The starting design was a 77-residue helical minibinder set against a YbaK/aminoacyl-tRNA synthetase-associated domain-containing protein from Alphaproteobacteria. The structures here are models, and every verdict on binding is a prediction from them rather than a measurement.

Target sequence: MQQGQMRNFRAAPMRAMRPKRGEGETKMATTRDDLMAFFARNDIVVTTVDHPALFTVEESRSVRGEIPGAHTKNLFLKDKKGKMFLVVAEEDTEVALKSLHRRIGGSGRLSFASADQMQELLGVEPGSVTAFGVINDCEHVVNVVLDERLGAYDIVNGHPLTNTATTSLRYEDLLRFFRLTGHAILVTKLGDDDEPNANETSAK

Starting binder: PTRKEKFENLFFYAKQILEGLAMDFREAGIDTKDVLKIMGKEKLSEEDIEELRRLFKKIDAEDYLEKFLEEYKKANQ

Computed backbone of the complex, before any changes:
Amino acid sequence: MQQGQMRNFRAAPMRAMRPKRGEGETKMATTRDDLMAFFARNDIVVTTVDHPALFTVEESRSVRGEIPGAHTKNLFLKDKKGKMFLVVAEEDTEVALKSLHRRIGGSGRLSFASADQMQELLGVEPGSVTAFGVINDCEHVVNVVLDERLGAYDIVNGHPLTNTATTSLRYEDLLRFFRLTGHAILVTKLGDDDEPNANETSAK
Amino acid sequence: PTRKEKFENLFFYAKQILEGLAMDFREAGIDTKDVLKIMGKEKLSEEDIEELRRLFKKIDAEDYLEKFLEEYKKANQ
Repeated sequence: MQQGQMRNFRAAPMRAMRPKRGEGETKMATTRDDLMAFFARNDIVVTTVDHPALFTVEESRSVRGEIPGAHTKNLFLKDKKGKMFLVVAEEDTEVALKSLHRRIGGSGRLSFASADQMQELLGVEPGSVTAFGVINDCEHVVNVVLDERLGAYDIVNGHPLTNTATTSLRYEDLLRFFRLTGHAILVTKLGDDDEPNANETSAK
Repeated sequence: PTRKEKFENLFFYAKQILEGLAMDFREAGIDTKDVLKIMGKEKLSEEDIEELRRLFKKIDAEDYLEKFLEEYKKANQ
């Protein structure tokens, strides 16, 4: 990855980097160490801070207030046709779940993915959904939706497949991460309180 | 998953639903913390379920509640 471009990377899935699913059906997910190795292999510079598990917004503010950059929240959703969406929002964006399908091209009202789908596709449990979980989606069935507000930050934050740490990276490297995992990205407005002008973008 | 893990998963599921409906509940004058106190209980009485139905109906979101209740029933088998 000398040039930071994806010239040496084909749009092939990350399947070669994961344990084969059929070997025992154990639901073994990519570990934090595997994720860190992925970042290092692809020249994605990260900083990770350990902390106690954070279950509420209040707990998050008391611990994360010392970590700069945008903090994210994640919703793993499906539409009526079973199309899967991972919505990555800035923590203060009010996502209007009932109408979200119209913004992101879903068929009918979105519902939450099952716990089994979270484990199978993202390697997470219901309380620990993270954008980095798509490294487990070898079949590229998840459609990534990014809050356009995140583009106003140089640094964004997410959980490194555990809710006892926070990983910081450049916003541009988050985009590169999704491309490297083989996931198409839609960058869009998720709340109604912003001007839609120059920030309206279709991601590839 | 253990019985405890199933209920922890339900609790976080409830929190995600309420976060996605926070604007709707606020516009209806309903504090999502109060909804979570009911929805996040390990055992829901019939009165609890009926109250949740009333609250979710006010914001036209009963579909989200019914999917939650499906998972709640599975966890209590």

The binder's first helix lay across the target's F55, F112 and P126, then formed salt bridges with target K73, E94 and K98. Further along the binder, D60, D63 and Y64 gathered around target R109. A script chose the substitutions, applying each set to the best design so far, the baseline.

The first design combined N9L and Y64L, and the prediction was weaker binding. Binder position 9 lost its contact with target P126. L64 still packed against target L97 and reached S111 and F112, but it gave up R109 and had no hydroxyl to hydrogen-bond with the L110 backbone. Either loss could have mattered.

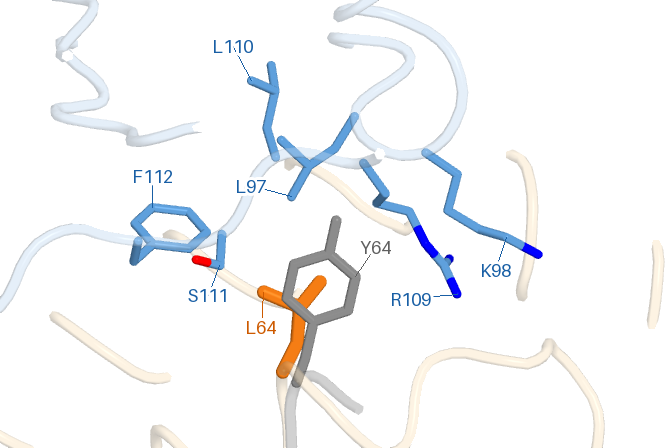
Y64L beside target L97, R109, L110 and F112, with the old side chain gray, the new one orange and the target's residues blue. Each close-up shows one of several predicted models, with close polar atoms joined by dashes; only those that persist from model to model count as bonds in the text.

When F11Y and Y13W were applied, predicted binding went up. Binder Y13 had rested on target F112, and the larger tryptophan kept that contact while extending to P126 and G127. Y11 only grazed target F55, so the broader ring at 13 seemed the likelier contributor. Both substitutions entered the baseline.

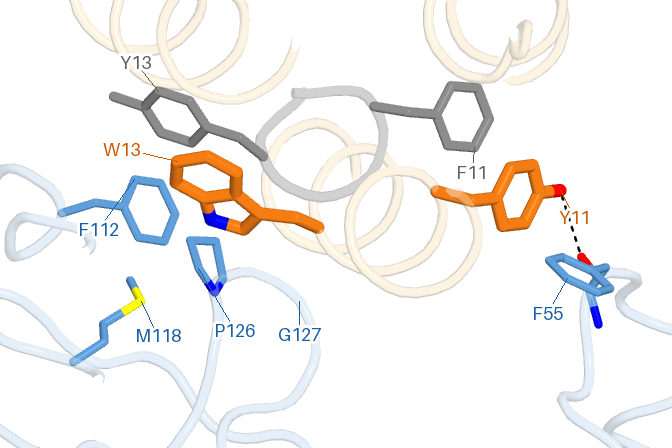
Y13W and F11Y with target F55, F112, P126 and G127.

The complex bearing N9K and A61W was predicted to be far looser than the baseline, and no reliable pose emerged. Binder N9 had hydrogen-bonded to target E125, while A61 had just brushed R109. A tryptophan may have been too bulky in alanine's place, but without a pose the cause stayed open.

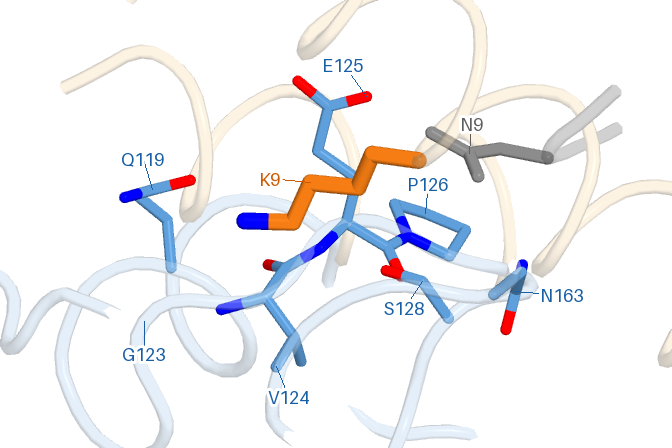
N9K laid onto the earlier design's pose, near target E125 and P126.

With D60K and Y64L, modelled binding was reduced. Binder K60 kept the backbone hydrogen bond to target R109, though it brought a positive charge near that arginine. L64 again lacked the bond to the target's L110 backbone, and this time it slipped off both L97 and R109.

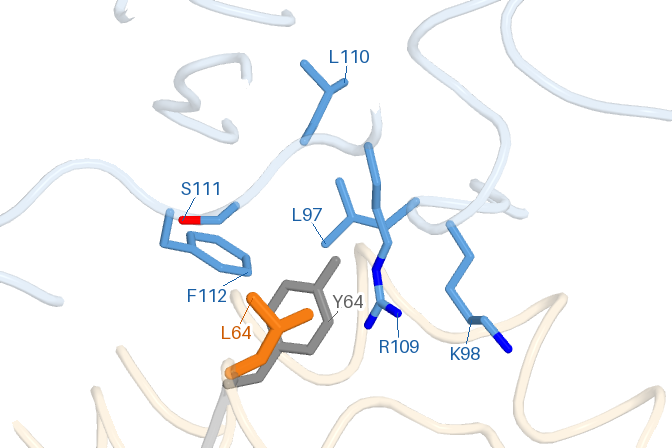
Y64L among target L97, R109, L110, S111 and F112.

For the E8L and E19R variant, predicted binding deteriorated sharply. Binder L8 packed on target F55 as the glutamate had, and R19 was as marginal a neighbor of target K73 and V95 as E19. Elsewhere, binder W13 lost target F112. Placing arginine near a lysine may have been unfavorable, but the contacts did little to explain so large a drop.

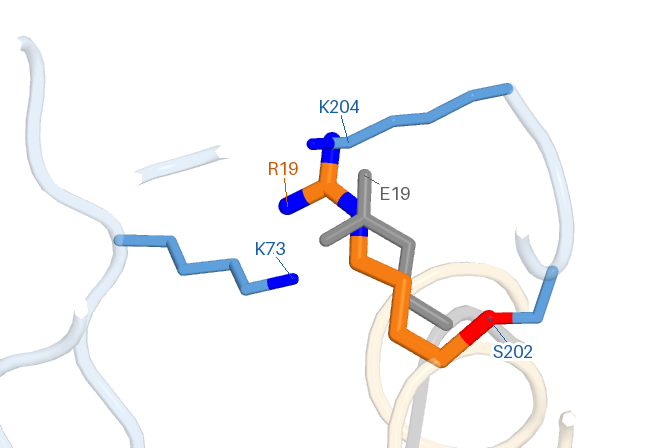
E19R near target K73, S202 and K204.

Y11F with M23L was expected to weaken binding. Binder F11 settled against target F55, but L23 only skimmed target E94 and A96, where methionine had packed. The shorter, branched leucine perhaps could not follow that surface as well as a flexible chain.

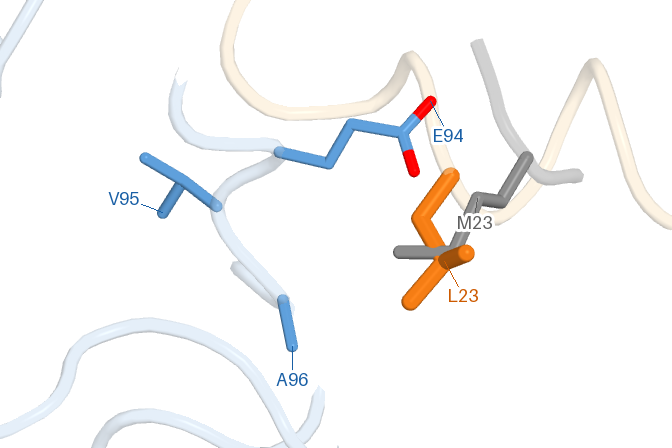
M23L beside target E94, V95 and A96.

Once E8D and K15E were introduced, computed binding went down. Binder D8, one carbon shorter than glutamate, no longer held target F55, and binder F12 lost target L54. Position 15 made only glancing contact with F55 before and after, so the contacts said little about its charge reversal.

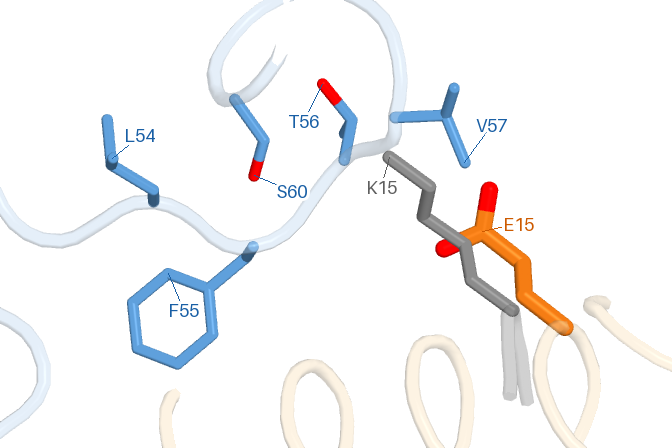
K15E near target L54, F55, T56 and V57.

The design carrying Q16M and E19Q formed a complex predicted to be tighter than the baseline. Binder Q16 had hydrogen-bonded to the target's N74 backbone and touched L75. Methionine traded those contacts for packing against F112, M118 and P126, a nonpolar patch that plausibly suited it better. Binder Q19 also settled onto target K73. The pair was carried forward.

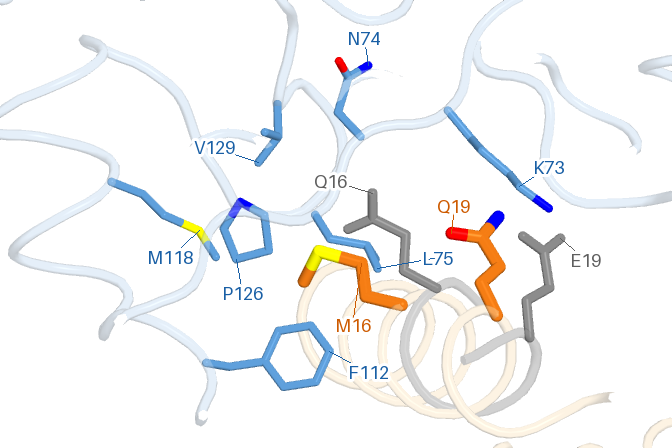
Q16M and E19Q with target K73, N74, F112, M118 and P126.

With F12L and Y64L in place, predicted binding was greatly reduced. Binder L12 kept target F55 and G127 but fell short of P126, while L64 lost target R109 and L110, backbone hydrogen bond included. Shrinking two aromatic residues probably loosened both ends of the interface.

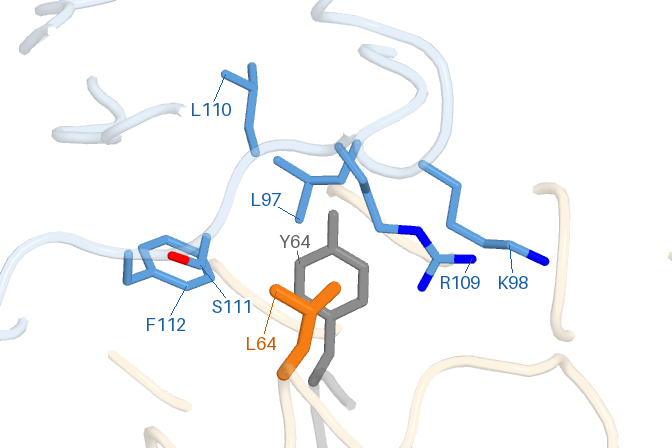
Y64L next to target L97, R109, L110 and F112.

For D63E with Y64F, modelled binding also fell steeply. The longer glutamate at binder position 63 lost the salt bridge to target R109. F64 kept an aromatic ring but could not hydrogen-bond to the target's L110 backbone, and it left R109 and F112. This hinted that the ring alone was insufficient, although D63E could have accounted for the drop.

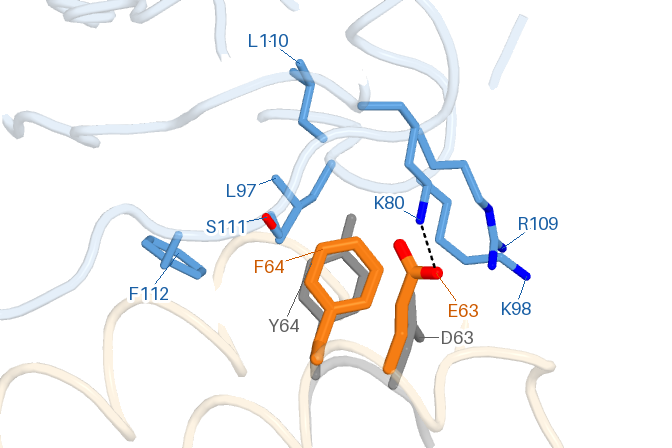
Y64F and D63E around target L97, R109, L110 and F112.

The forecast for F12Y and D60E was weaker binding. Binder Y12 gained a hydrogen bond to the target's N74 backbone but left F55, and neighboring binder M16 lost target M118 and P126. E60 kept its backbone bond to target R109 without the salt bridge. The new hydrogen bond apparently did not cover these losses.

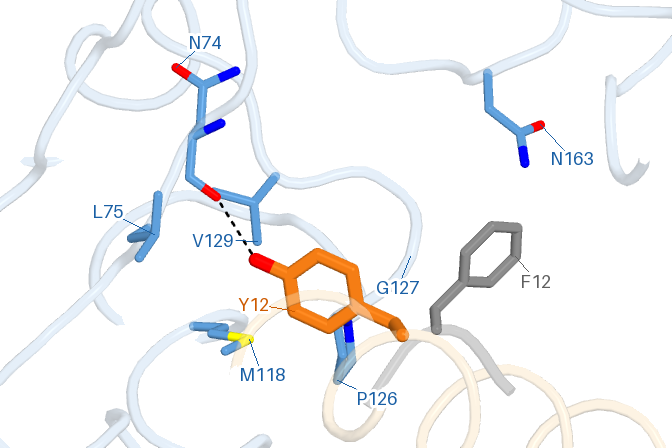
F12Y among target N74, P126, G127 and V129.

When D24E and A61S were applied, predicted binding went down a long way. Binder E24 still lay against target K98 but no longer formed a salt bridge, and a new hydrogen bond from binder S61 to that lysine did not rescue the design. As at binder positions 60 and 63, aspartate's shorter reach seemed to place the charge better.

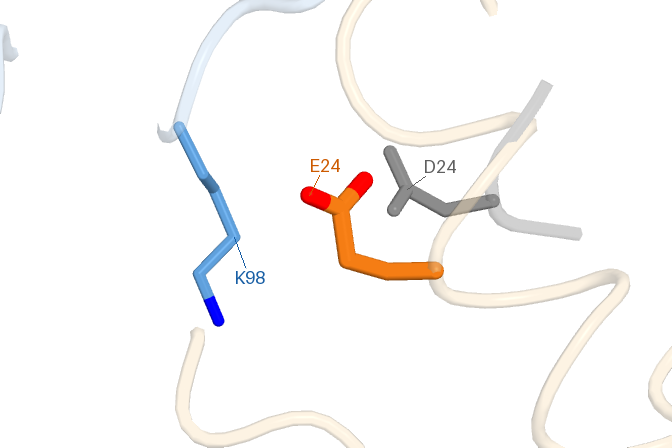
D24E beside target K98.

The complex with M16Q and D60A was modelled as looser than the baseline. Binder Q16 returned to the target's N74 backbone and L75, abandoning F112, M118 and P126. A60 kept the backbone bond to target R109 but had no charge for a salt bridge. The result fitted a preference for methionine at 16 without isolating it.

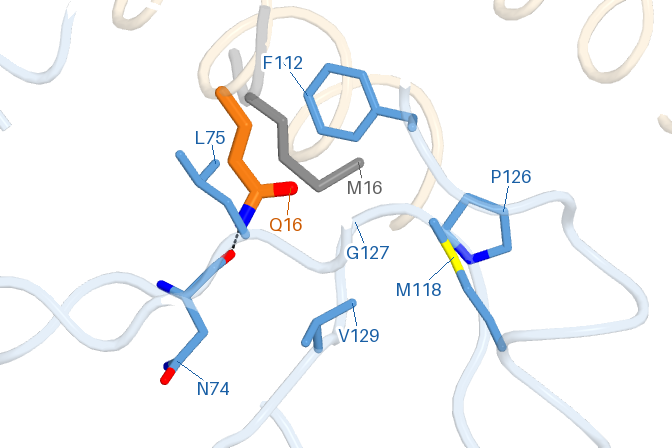
M16Q with target N74, L75, F112, M118 and P126.

With E8D and K67E, computed binding was reduced. Binder D8 stayed on target F55 this time, but binder Y11 and F12 both lost it. Position 67 remained at the fringe, near target F112, with either charge. Disturbed packing around F55 was a possible cause.

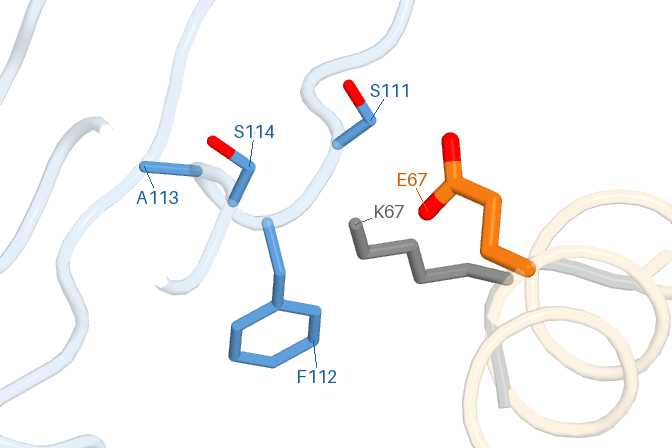
K67E near target S111, F112, A113 and S114.

For the W13Y and L69F variant, predicted binding improved, and it became the baseline. Back at binder position 13, tyrosine gave up target F112 and A115, kept S114, M118 and P126, and hydrogen-bonded to the A113 backbone. The starting tyrosine had lacked that bond, so its changed neighbors, including M16, may have helped position it. Binder F69 had no lasting contact with the target, though an indirect effect was possible.

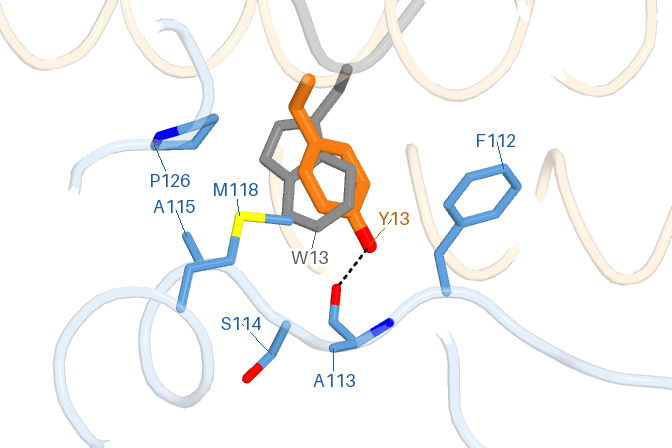
W13Y among target F112, A113, S114, M118 and P126.

Y11F and K33R were predicted to leave binding about the same, so the baseline stayed. Binder F11 lost tyrosine's hydrogen bond to the target's F55 backbone but kept the packing, and position 33 stayed off the interface. That bond seemed dispensable, which also made M23L the likelier culprit in the earlier pairing with Y11F.

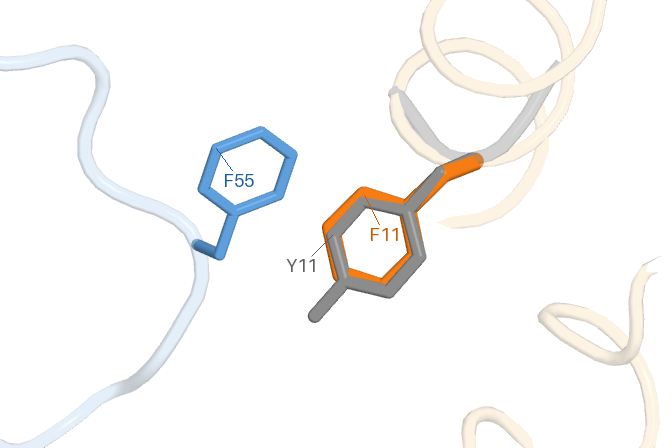
Y11F beside target F55.

The best design overall was therefore the one that took W13Y and L69F. It differed from the start by F11Y, Q16M, E19Q and L69F, and it was predicted to bind far better, with a confidently modelled interface.

Final binder: PTRKEKFENLYFYAKMILQGLAMDFREAGIDTKDVLKIMGKEKLSEEDIEELRRLFKKIDAEDYLEKFFEEYKKANQ

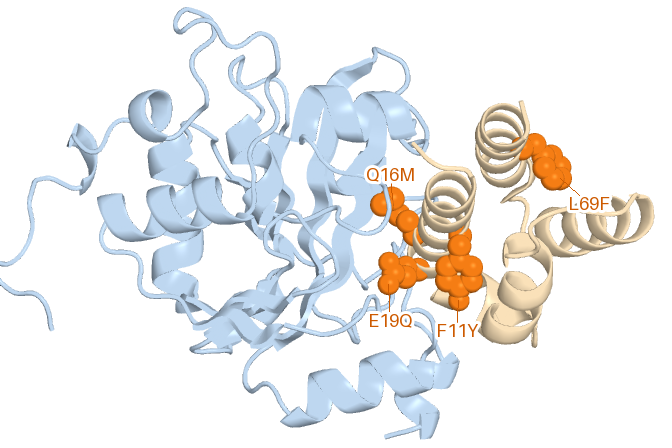
The final complex, with the target pale blue, the binder pale orange and the side chains that differ from the start as orange spheres.

Because substitutions came in pairs, the lessons for individual positions remain inferences. Along the binder's first helix, the predictions favor broad, mostly nonpolar packing: phenylalanine at 12 against target F55, P126 and G127, and methionine at 16 against target F112 and M118. Binder position 13 suits a large aromatic, in the final setting a tyrosine that reaches the target's A113 backbone, while 11 accepts tyrosine or phenylalanine. The favored design also has glutamine at 19 beside target K73 and methionine at 23 over target E94 and A96.

Around the target's positive charges, the predictions favor aspartates, at binder position 24 for K98 and at 60 and 63 for R109. They also favor tyrosine at 64, which both packs on target L97 and hydrogen-bonds to the L110 backbone. Designs were predicted to bind worse when they lengthened or removed those aspartates, replaced Y64 or F12, shortened E8, changed N9 or A61, or put arginine at 19.